The target is a DinB family protein from Gemmatimonadota.

Target sequence: MSRPDPSEHAAYYSRYIDLVPEGDVPRTLATQMDETQALLASVPPDRETYRYAPGKWSIRQVVGHLIDTERVFAFRSLWFARAAGSALPSMEQNEWAEVSNAGSRALTELRDEWAALRRDTVAMLRGFDDEAWTCTGVASDSPISVRACAWIIAGHELWHRRGLVRDYGVG

Starting nanobody, numbered sequentially along the chain: QVQLQESGGGLVQPGGSLRLSCAASGSKGPLELMGWYRQPPGKQREWVATITSSGKPYYADSVKGRFAISRDNAKNTVYLQMNDLKPEDTAVYYCNAQERRRISWGQGTQVTVSS

Structure prediction before any mutation:
């Protein structure tokens, strides 16, 4: 399964997809989870609530956002892979972060939840045949393919991982 | 197997209008999505507009307010009304359609916006 053509997603997602190396995306996602878990394991307990500037998310909230986003894009990929046909809504990430309890949950709990989610995501993607990967639907007011959803999960994680290192001093 | 044929392209001056059509044949059931894409000279193909089987339209930011997508389900035809055309709208325009899990593409129609 190859990298999505830029026409398979809104242009804004290129910033995530372009970070992902060529290769088998389910394997990439499994390998990335190990690397990201190792990085998060380096966060001291008293740094889990750190925000690098006013109005920015804590480290816990960033991880909670990553979990939410993976669930959304995994569901979108399933929905479109089953040829369900109906458009799916936008994800309002700031509103979701505001009502989420991620900031009050220990990072170890969030990490355990995310590892389990990733195993499920990988299993689902490995079950897709060639036709499923190119299926397309509308989400967030634009067309998006199943393979674009999978590549966005990987790239969105890489984008935020870079931010955790750069802005939060993780690692 | 769905086959798609675009028509309505041509040469037009800036500020002008064109209406593209794309007729689908060979479908066995509903076409869940129909859409328009374009490939400008020397650039990658980009999304323009999409319309669902219920008639709900979606547009790329670059064409909102100037282009209108519509469809006639009885004729399995999608249209793109292009108004206030600009030189940057110059491209080969392709339609596509999705029947269940299969996407089909037309061969394209040239739109040239030039004085």
């Amino acid at each position: 399964m190859s990298r999505p053509d830029p026409s398979e997603h809104a242009a804004y997602y290129s910033r995530y997809i372009d970070l992902v190396p060529e290769g088998d995306v389910p394997r990439t996602l499994a390998t990335q989870m190990d690397e990201t878990q190792a990085l998060l394991a380096s966060v001291p307990p008293d740094r889990e609530t750190y925000r690098y500037a006013p109005g920015k998310w804590s480290i816990r909230q960033v991880v909670g956002h990553l979990i939410d986003t993976e669930r959304v894009f995994a569901f979108r990929s399933l929905w479109f892979a089953r040829a369900a046909g109906s458009a799916l809504p936008s994800m309002e990430q700031n509103e979701w972060a505001e009502v989420s309890n991620a900031g009050s949950r220990a990072l170890t709990e969030l990490r355990d939840e995310w590892a389990a989610l990733r195993r499920d995501t990988v299993a689902m993607l490995r079950g897709f045949d060639d036709e499923a990967w190119t299926c397309t639907g509308v989400a967030s007011d634009s067309p998006i393919s199943v393979r674009a959803c999978a590549w966005i999960i990987a790239g969105h994680e890489l984008w935020h991982r870079r931010g955790l290192v750069r802005d939060y001093g993780v690692g | 197997q769905v086959q798609l044929q675009e028509s309505g392209g041509g040469l037009v001056q800036p500020g002008g209008s064109l209406r593209l059509s794309c007729a689908a044949s060979g479908s066995k059931g509903p076409l869940e999505l129909m859409g328009w894409y374009r490939q400008p000279p020397g650039k990658q193909r980009e999304w323009v507009a999409t319309i669902t089987s219920s008639g709900k339209p979606y547009y790329a930011d670059s064409v909102k307010g100037r282009f209108a997508i519509s469809r006639d389900n009885a004729k399995n035809t999608v249209y793109l009304q292009m108004n206030d055309l600009k030189p940057e709208d110059t491209a080969v325009y392709y339609c596509n359609a999705q029947e269940r899990r299969r996407i089909s593409w037309g061969q394209g129609t040239q739109v040239t916006v030039s004085s």

Every structure and outcome here is computed, and none has been checked by experiment.

What happens when the starting nanobody takes T50N+R101I, in CDR2 and CDR3?

Prediction: A large loss, so the starting design remains the current lead. The binder's Arg101 forms a salt bridge with target Asp129 and rests against target Ala83, Glu131 and Cys135, while its Thr50 only grazes target Val138 and Pro143. The variant cannot be placed reliably on the target. Isoleucine has no charge to offer an acidic patch, a plausible cause, though Asn50 may contribute.

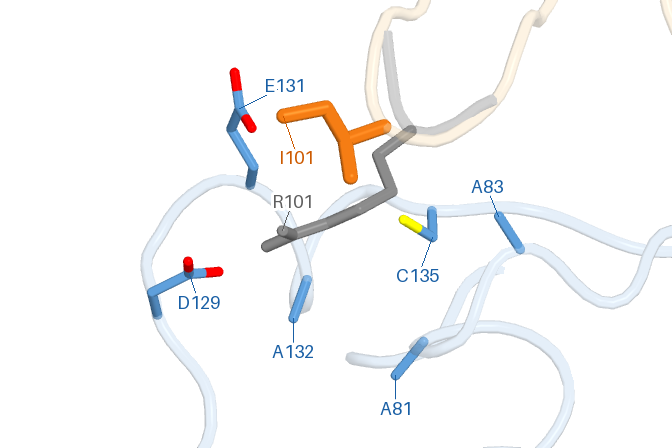
R101I, overlaid on the earlier pose near target Asp129 and Glu131, with the old side chain gray, the new one orange and target residues blue. The close-ups each come from a single predicted structure, whose polar contacts are dashed; the text follows the consensus of the predictions, so the two can differ.

How does Y58F+Q98A+R100L+R102D fare, with one substitution in CDR2 and three in CDR3?

Prediction: It ranks far worse, with no dependable pose. In the current lead, Tyr58 lies against target Val138 and Asp141, Gln98 hydrogen-bonds to the backbone of target Thr136, and Arg100 and Arg102 brush target Ala83 and Glu131 respectively. Alanine cannot make that side-chain bond, and aspartate may repel the target's glutamate, but this step cannot separate the effects.

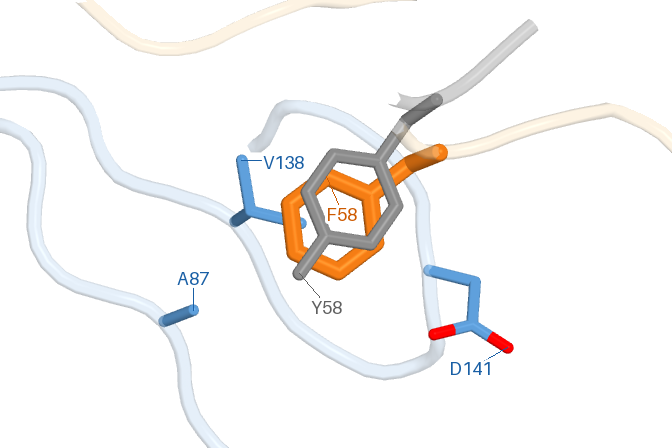
Y58F beside target Ala87, Val138 and Asp141.

What do two aromatic side chains, L33W+T52Y, do in CDR1 and CDR2?

Prediction: A gain, and this variant becomes the current lead. Binder Leu33 rests on target Thr136 and Gly137; its replacement, Trp33, stays against that threonine and hydrogen-bonds to its backbone. Binder Thr52 has no lasting contact, whereas Tyr52 covers target Gly85, Ser86, Ala87 and Val138 and bonds to the valine's backbone. Small loop residues leave backbone accessible, which probably suits a flat ring with a polar tip.

Nearby, binder Glu32 settles against target Ala83 and binder Thr50 against target Val138. The binder's Tyr58 trades target Asp141 for Ala87, and its Gln98 loses packing but keeps its hydrogen bond.

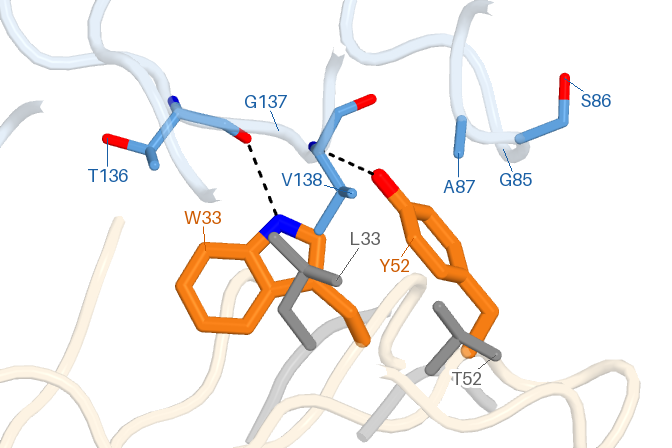
L33W+T52Y with target Gly85 to Ala87 and Thr136 to Val138.

Where does Y52D+Y59R, a pair of charges in CDR2, leave the design?

Prediction: It ranks worse and is dropped. Binder Asp52 only skims the target's Gly85 to Ala87 loop and loses the bond to target Val138. Binder Arg59 gives up a faint touch on target Asp141. The binder gains packing from Tyr58 to target Asp141 and from Arg101 to target Ala83, apparently too little to replace the ring at 52.

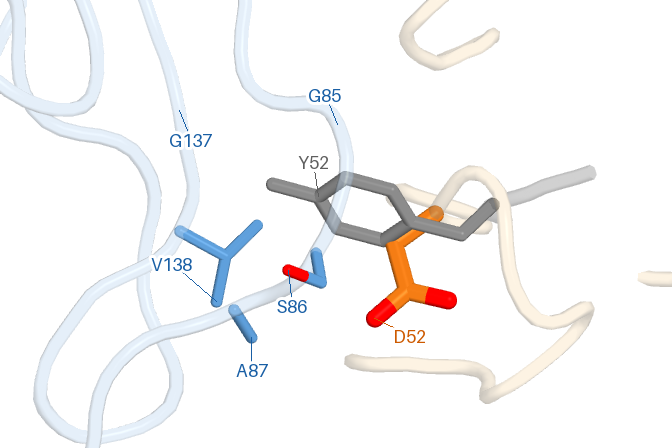
Y52D with target Gly85, Ser86, Ala87 and Val138.

What follows from E32Y+I103S, in CDR1 and CDR3?

Prediction: A large loss. Binder Tyr32 sits against target Ala83 just as the glutamate does, while binder Ser103 loses the isoleucine's light contact with target Thr134 and Thr136. These small differences do not explain so steep a fall.

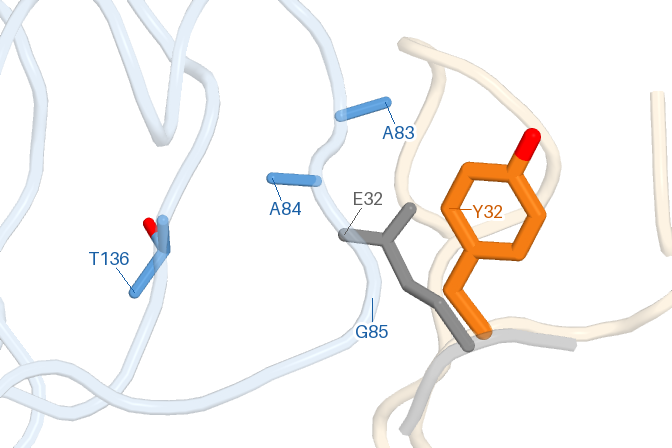
E32Y near target Ala83, Ala84 and Gly85.

How does T50V+Q98D, in CDR2 and CDR3, compare with the current lead?

Prediction: It ranks far worse, and its position on the target is uncertain. Binder Thr50 lies against target Val138, and valine keeps its shape without the hydroxyl. Binder Gln98 bonds to the backbone of target Thr136, and aspartate is shorter, charged and lacks the amide donor. Either change could be responsible.

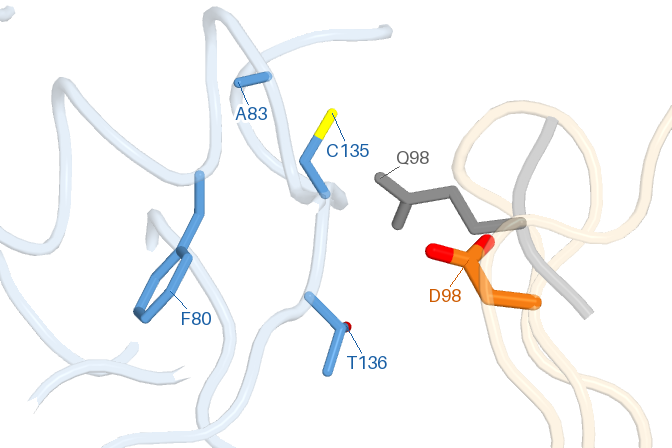
Q98D near target Cys135 and Thr136.

What is the effect of Y59M+R100K in the same two loops?

Prediction: Essentially no change, and the current lead stays. Binder Met59 loses a glancing contact with target Asp141, and binder Lys100 brushes target Ala83 as the arginine does. Both positions seem peripheral to the interface.

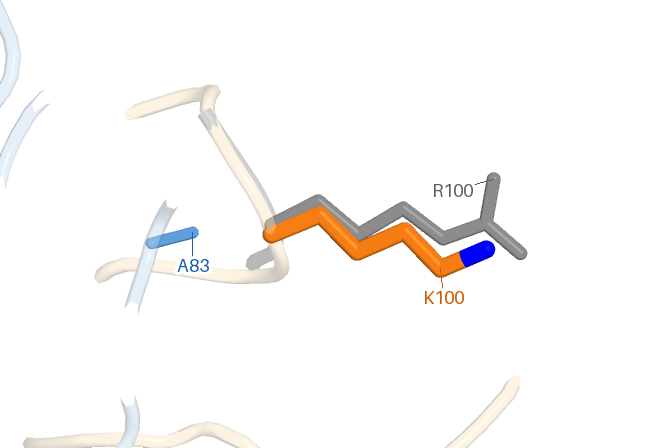
R100K beside target Ala83.

What if the neighbouring CDR2 tyrosines become aliphatic, in Y58L+Y59I?

Prediction: The loss is large, and no reliable pose emerges. In the current lead, Tyr58 leans on target Ala87 and Val138, while Tyr59 scarcely reaches target Asp141. Since binder position 59 tolerates methionine, losing the ring at 58 is the likelier cause, although a branched isoleucine at 59 could carry its own cost.

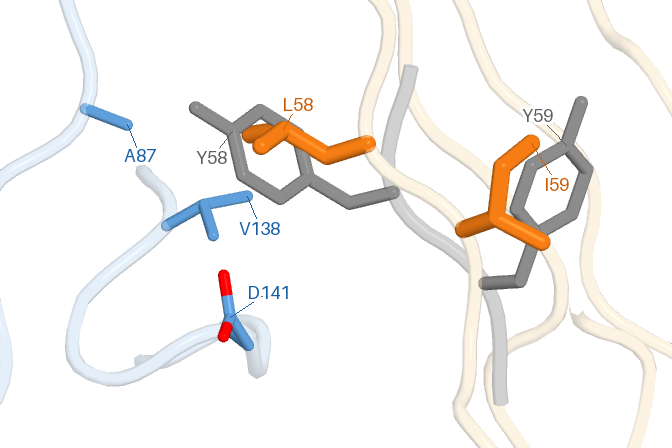
Y58L+Y59I with target Ala87, Val138 and Asp141.

How does the design respond to Y58M+Q98K+R100W+R101H, across CDR2 and CDR3?

Prediction: It ranks far worse and cannot be placed with confidence. This step replaces the binder's Tyr58 ring, its Gln98 amide and its Arg101, which in the current lead forms salt bridges with target Asp129 and Glu131. Histidine is shorter and mostly neutral, so probably a poor stand-in. With a bulky Trp100 also entering the binder, no single substitution can be blamed.

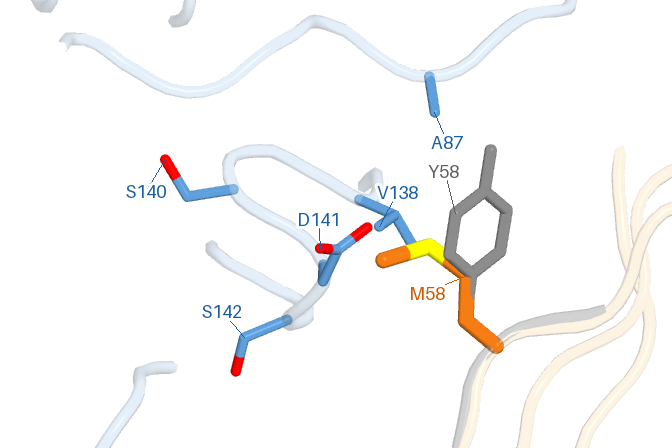
Y58M, overlaid on the earlier pose near target Ala87, Val138 and Asp141.

What comes of Y58I+R100K+R101N+R102K, again in CDR2 and CDR3?

Prediction: A large loss, with no trustworthy pose. Lysine at binder position 100 has already been tolerated, so suspicion falls elsewhere. Binder Ile58 removes the ring beside target Ala87 and Val138, and binder Asn101 removes the charge facing target Asp129 and Glu131. The current lead's Arg102 also pairs with that glutamate, which lysine may reach less easily.

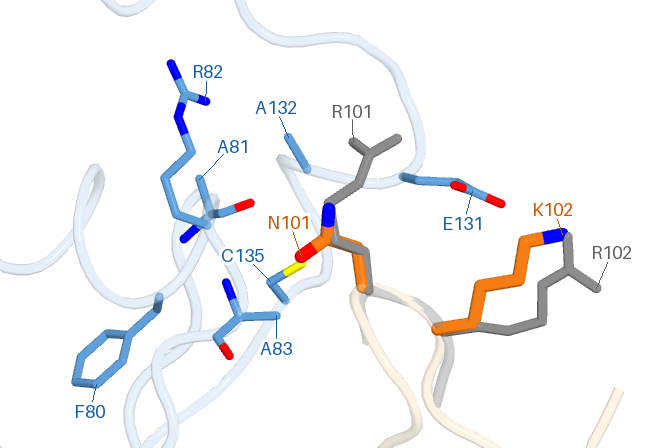
R101N+R102K, overlaid on the earlier pose near target Ala83, Glu131 and Cys135.

Where does R101K+I103P, wholly within CDR3, rank?

Prediction: Worse than the current lead. Binder Lys101 keeps the salt bridge to target Asp129 and still lies against target Glu131 and Cys135, but no longer pairs with the glutamate. Arginine's broad guanidinium may be better at spanning both acids. Binder Pro103 also loses a light touch on target Thr136 and could strain the backbone.

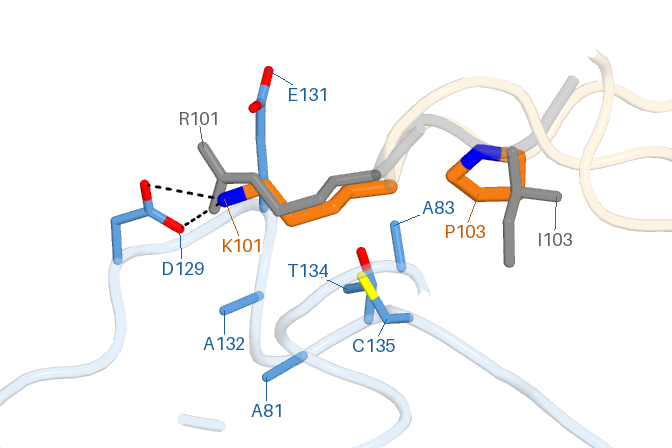
R101K+I103P with target Asp129, Glu131, Thr134 and Cys135.

What does E32I+R100G, in CDR1 and CDR3, bring?

Prediction: It ranks better, and both substitutions pass into the current lead. The contacts hardly move and do not explain the gain: binder Ile32 takes over the glutamate's packing against target Ala83, and binder Gly100 still only grazes that alanine. A nonpolar neighbour may suit the methyl group, or glycine may let CDR3 relax.

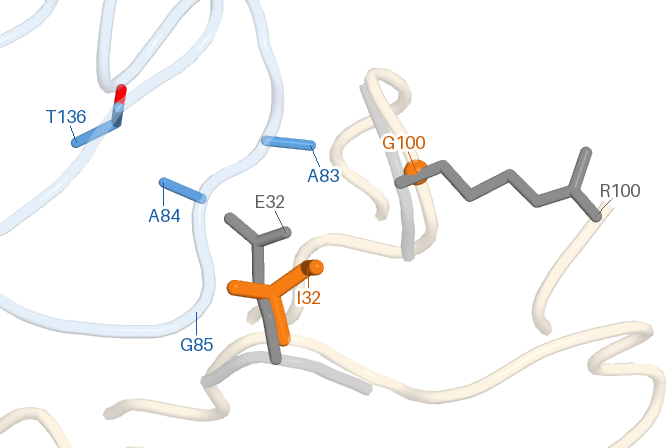
E32I+R100G near target Ala83, Ala84 and Gly85.

How does Y52N+Y58L play out in CDR2?

Prediction: A large loss, leaving the pose unresolved. Both binder tyrosines lie against target Ala87 and Val138, and the one at 52 also covers target Gly85 and Ser86 and bonds to the valine's backbone. The smaller asparagine and leucine probably cannot cover that surface, in keeping with earlier substitutions of these tyrosines.

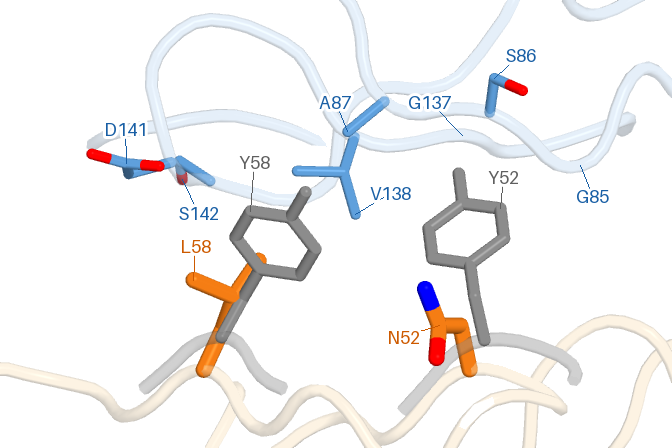
Y52N+Y58L with target Gly85 to Ala87, Val138 and Asp141.

What happens with Y52H+I103L, in CDR2 and CDR3?

Prediction: The variant ranks worse. Binder His52 bonds to the backbone of target Gly85 but gives up the tyrosine's packing and its bond to target Val138. The binder's Trp33 leaves target Thr136 for Val138, its Ile32 moves from target Ala83 to Gly85, and its framework Tyr37 meets target Ser7. Binder Leu103 keeps the isoleucine's light contacts, so the rearrangement more likely stems from position 52.

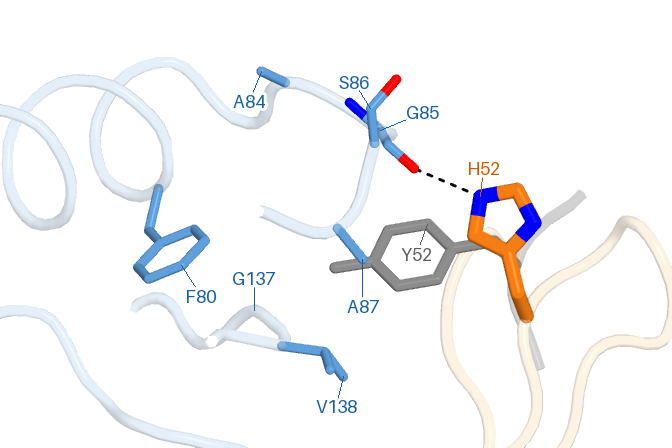
Y52H with target Gly85, Ser86, Ala87 and Val138.

What results from S53Y+S54D+R102K+I103Q, two substitutions each in CDR2 and CDR3?

Prediction: A gain, and all four join the current lead. Where binder Ile103 only brushes target Thr134 and Thr136, Gln103 hydrogen-bonds to the backbone of the first and also bonds to the second. Binder positions 53 and 54 make no lasting contact before or after, and binder Lys102 loses the salt bridge to target Glu131. An amide matched to these polar partners is the likeliest source of the gain, though it is never tested alone.

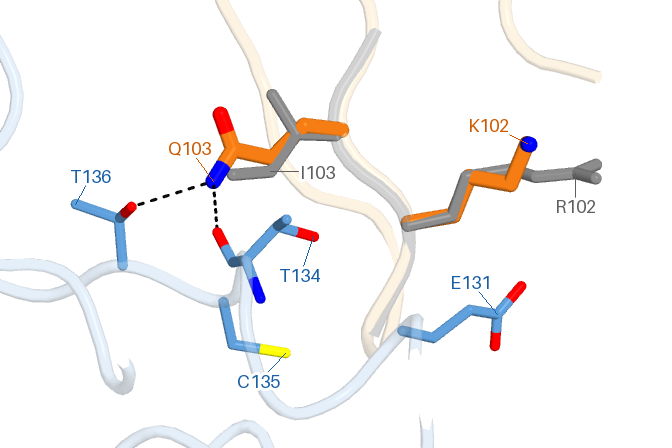
R102K+I103Q with target Glu131, Thr134 and Thr136.

How does T50L+Y52R, with two flexible side chains in CDR2, compare?

Prediction: It comes out as a loss. Binder Leu50 merely skims target Val138 and Pro143, and binder Arg52 exchanges the tyrosine's contacts for a bond to the backbone of target Gly85. As with histidine at 52, the binder's Trp33 slips from target Thr136 to Val138 and its Ile32 from target Ala83 to Gly85; its Tyr58 also picks up target Asp141. The repeated shift suggests that tyrosine at 52 helps seat CDR1, although aspartate there does not displace it.

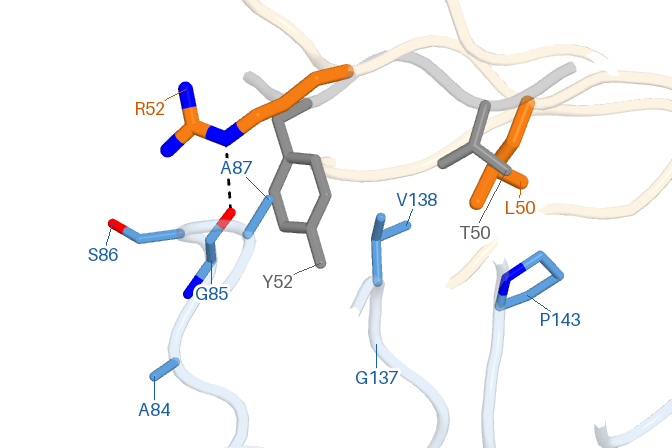
T50L+Y52R with target Gly85, Val138 and Pro143.

What does Y52F+Q103H, in CDR2 and CDR3, do to the current lead?

Prediction: It ranks far worse. Binder Phe52 covers the same target residues as tyrosine but, lacking the hydroxyl, loses the bond to the backbone of target Val138. Binder His103 rests against target Thr134 without the glutamine's hydrogen bonds. Packing alone seems insufficient, though the cost cannot be divided between the two sites.

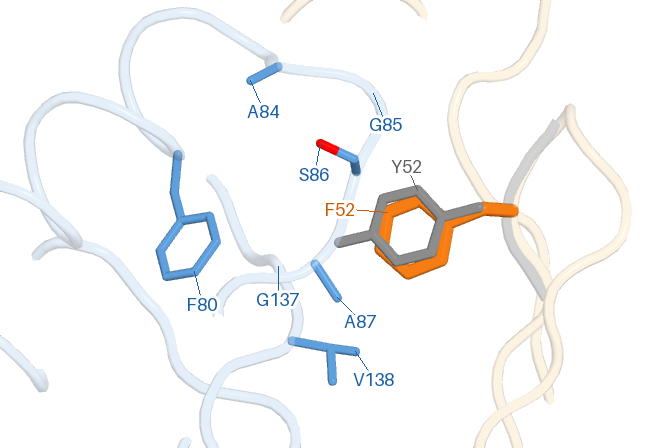
Y52F with target Gly85, Ser86, Ala87 and Val138.

The best design overall carries E32I+L33W+T52Y+S53Y+S54D+R100G+R102K+I103Q. It ranks far better than the start and has a confidently predicted interface.

Final sequence: QVQLQESGGGLVQPGGSLRLSCAASGSKGPLIWMGWYRQPPGKQREWVATIYYDGKPYYADSVKGRFAISRDNAKNTVYLQMNDLKPEDTAVYYCNAQEGRKQSWGQGTQVTVSS

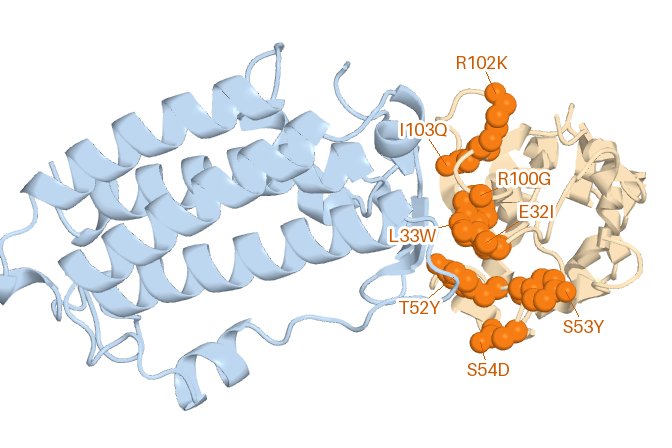
The whole final complex, with the target pale blue, the binder pale orange and side chains that differ from the start as orange spheres.

What, then, does this target want from a binder? The predictions favor aromatic side chains that both pack and hydrogen-bond to its backbone: binder Tyr52 across the target's Gly85 to Ala87 loop and Val138, and binder Trp33 at target Thr136. They favor glutamines at binder positions 98 and 103 for bonds to the target's Thr134 to Thr136 stretch, and arginine at 101 facing target Asp129 and Glu131.

Supporting packing comes from binder Ile32 on target Ala83, binder Thr50 on target Val138, and binder Tyr58 on target Ala87 and Val138. In the nanobody framework, Gln44 meets target Pro6, and Trp47 meets target Ser142 and Pro143. Binder positions 53, 54, 59, 100 and 102 appear to allow some variation.

The predictions disfavor replacing the binder's tyrosines at 52 and 58, even with phenylalanine, removing the amides at 98 and 103, or shortening or neutralizing the arginine at 101. Because every step combines substitutions, each of these preferences is an inference from the overall pattern.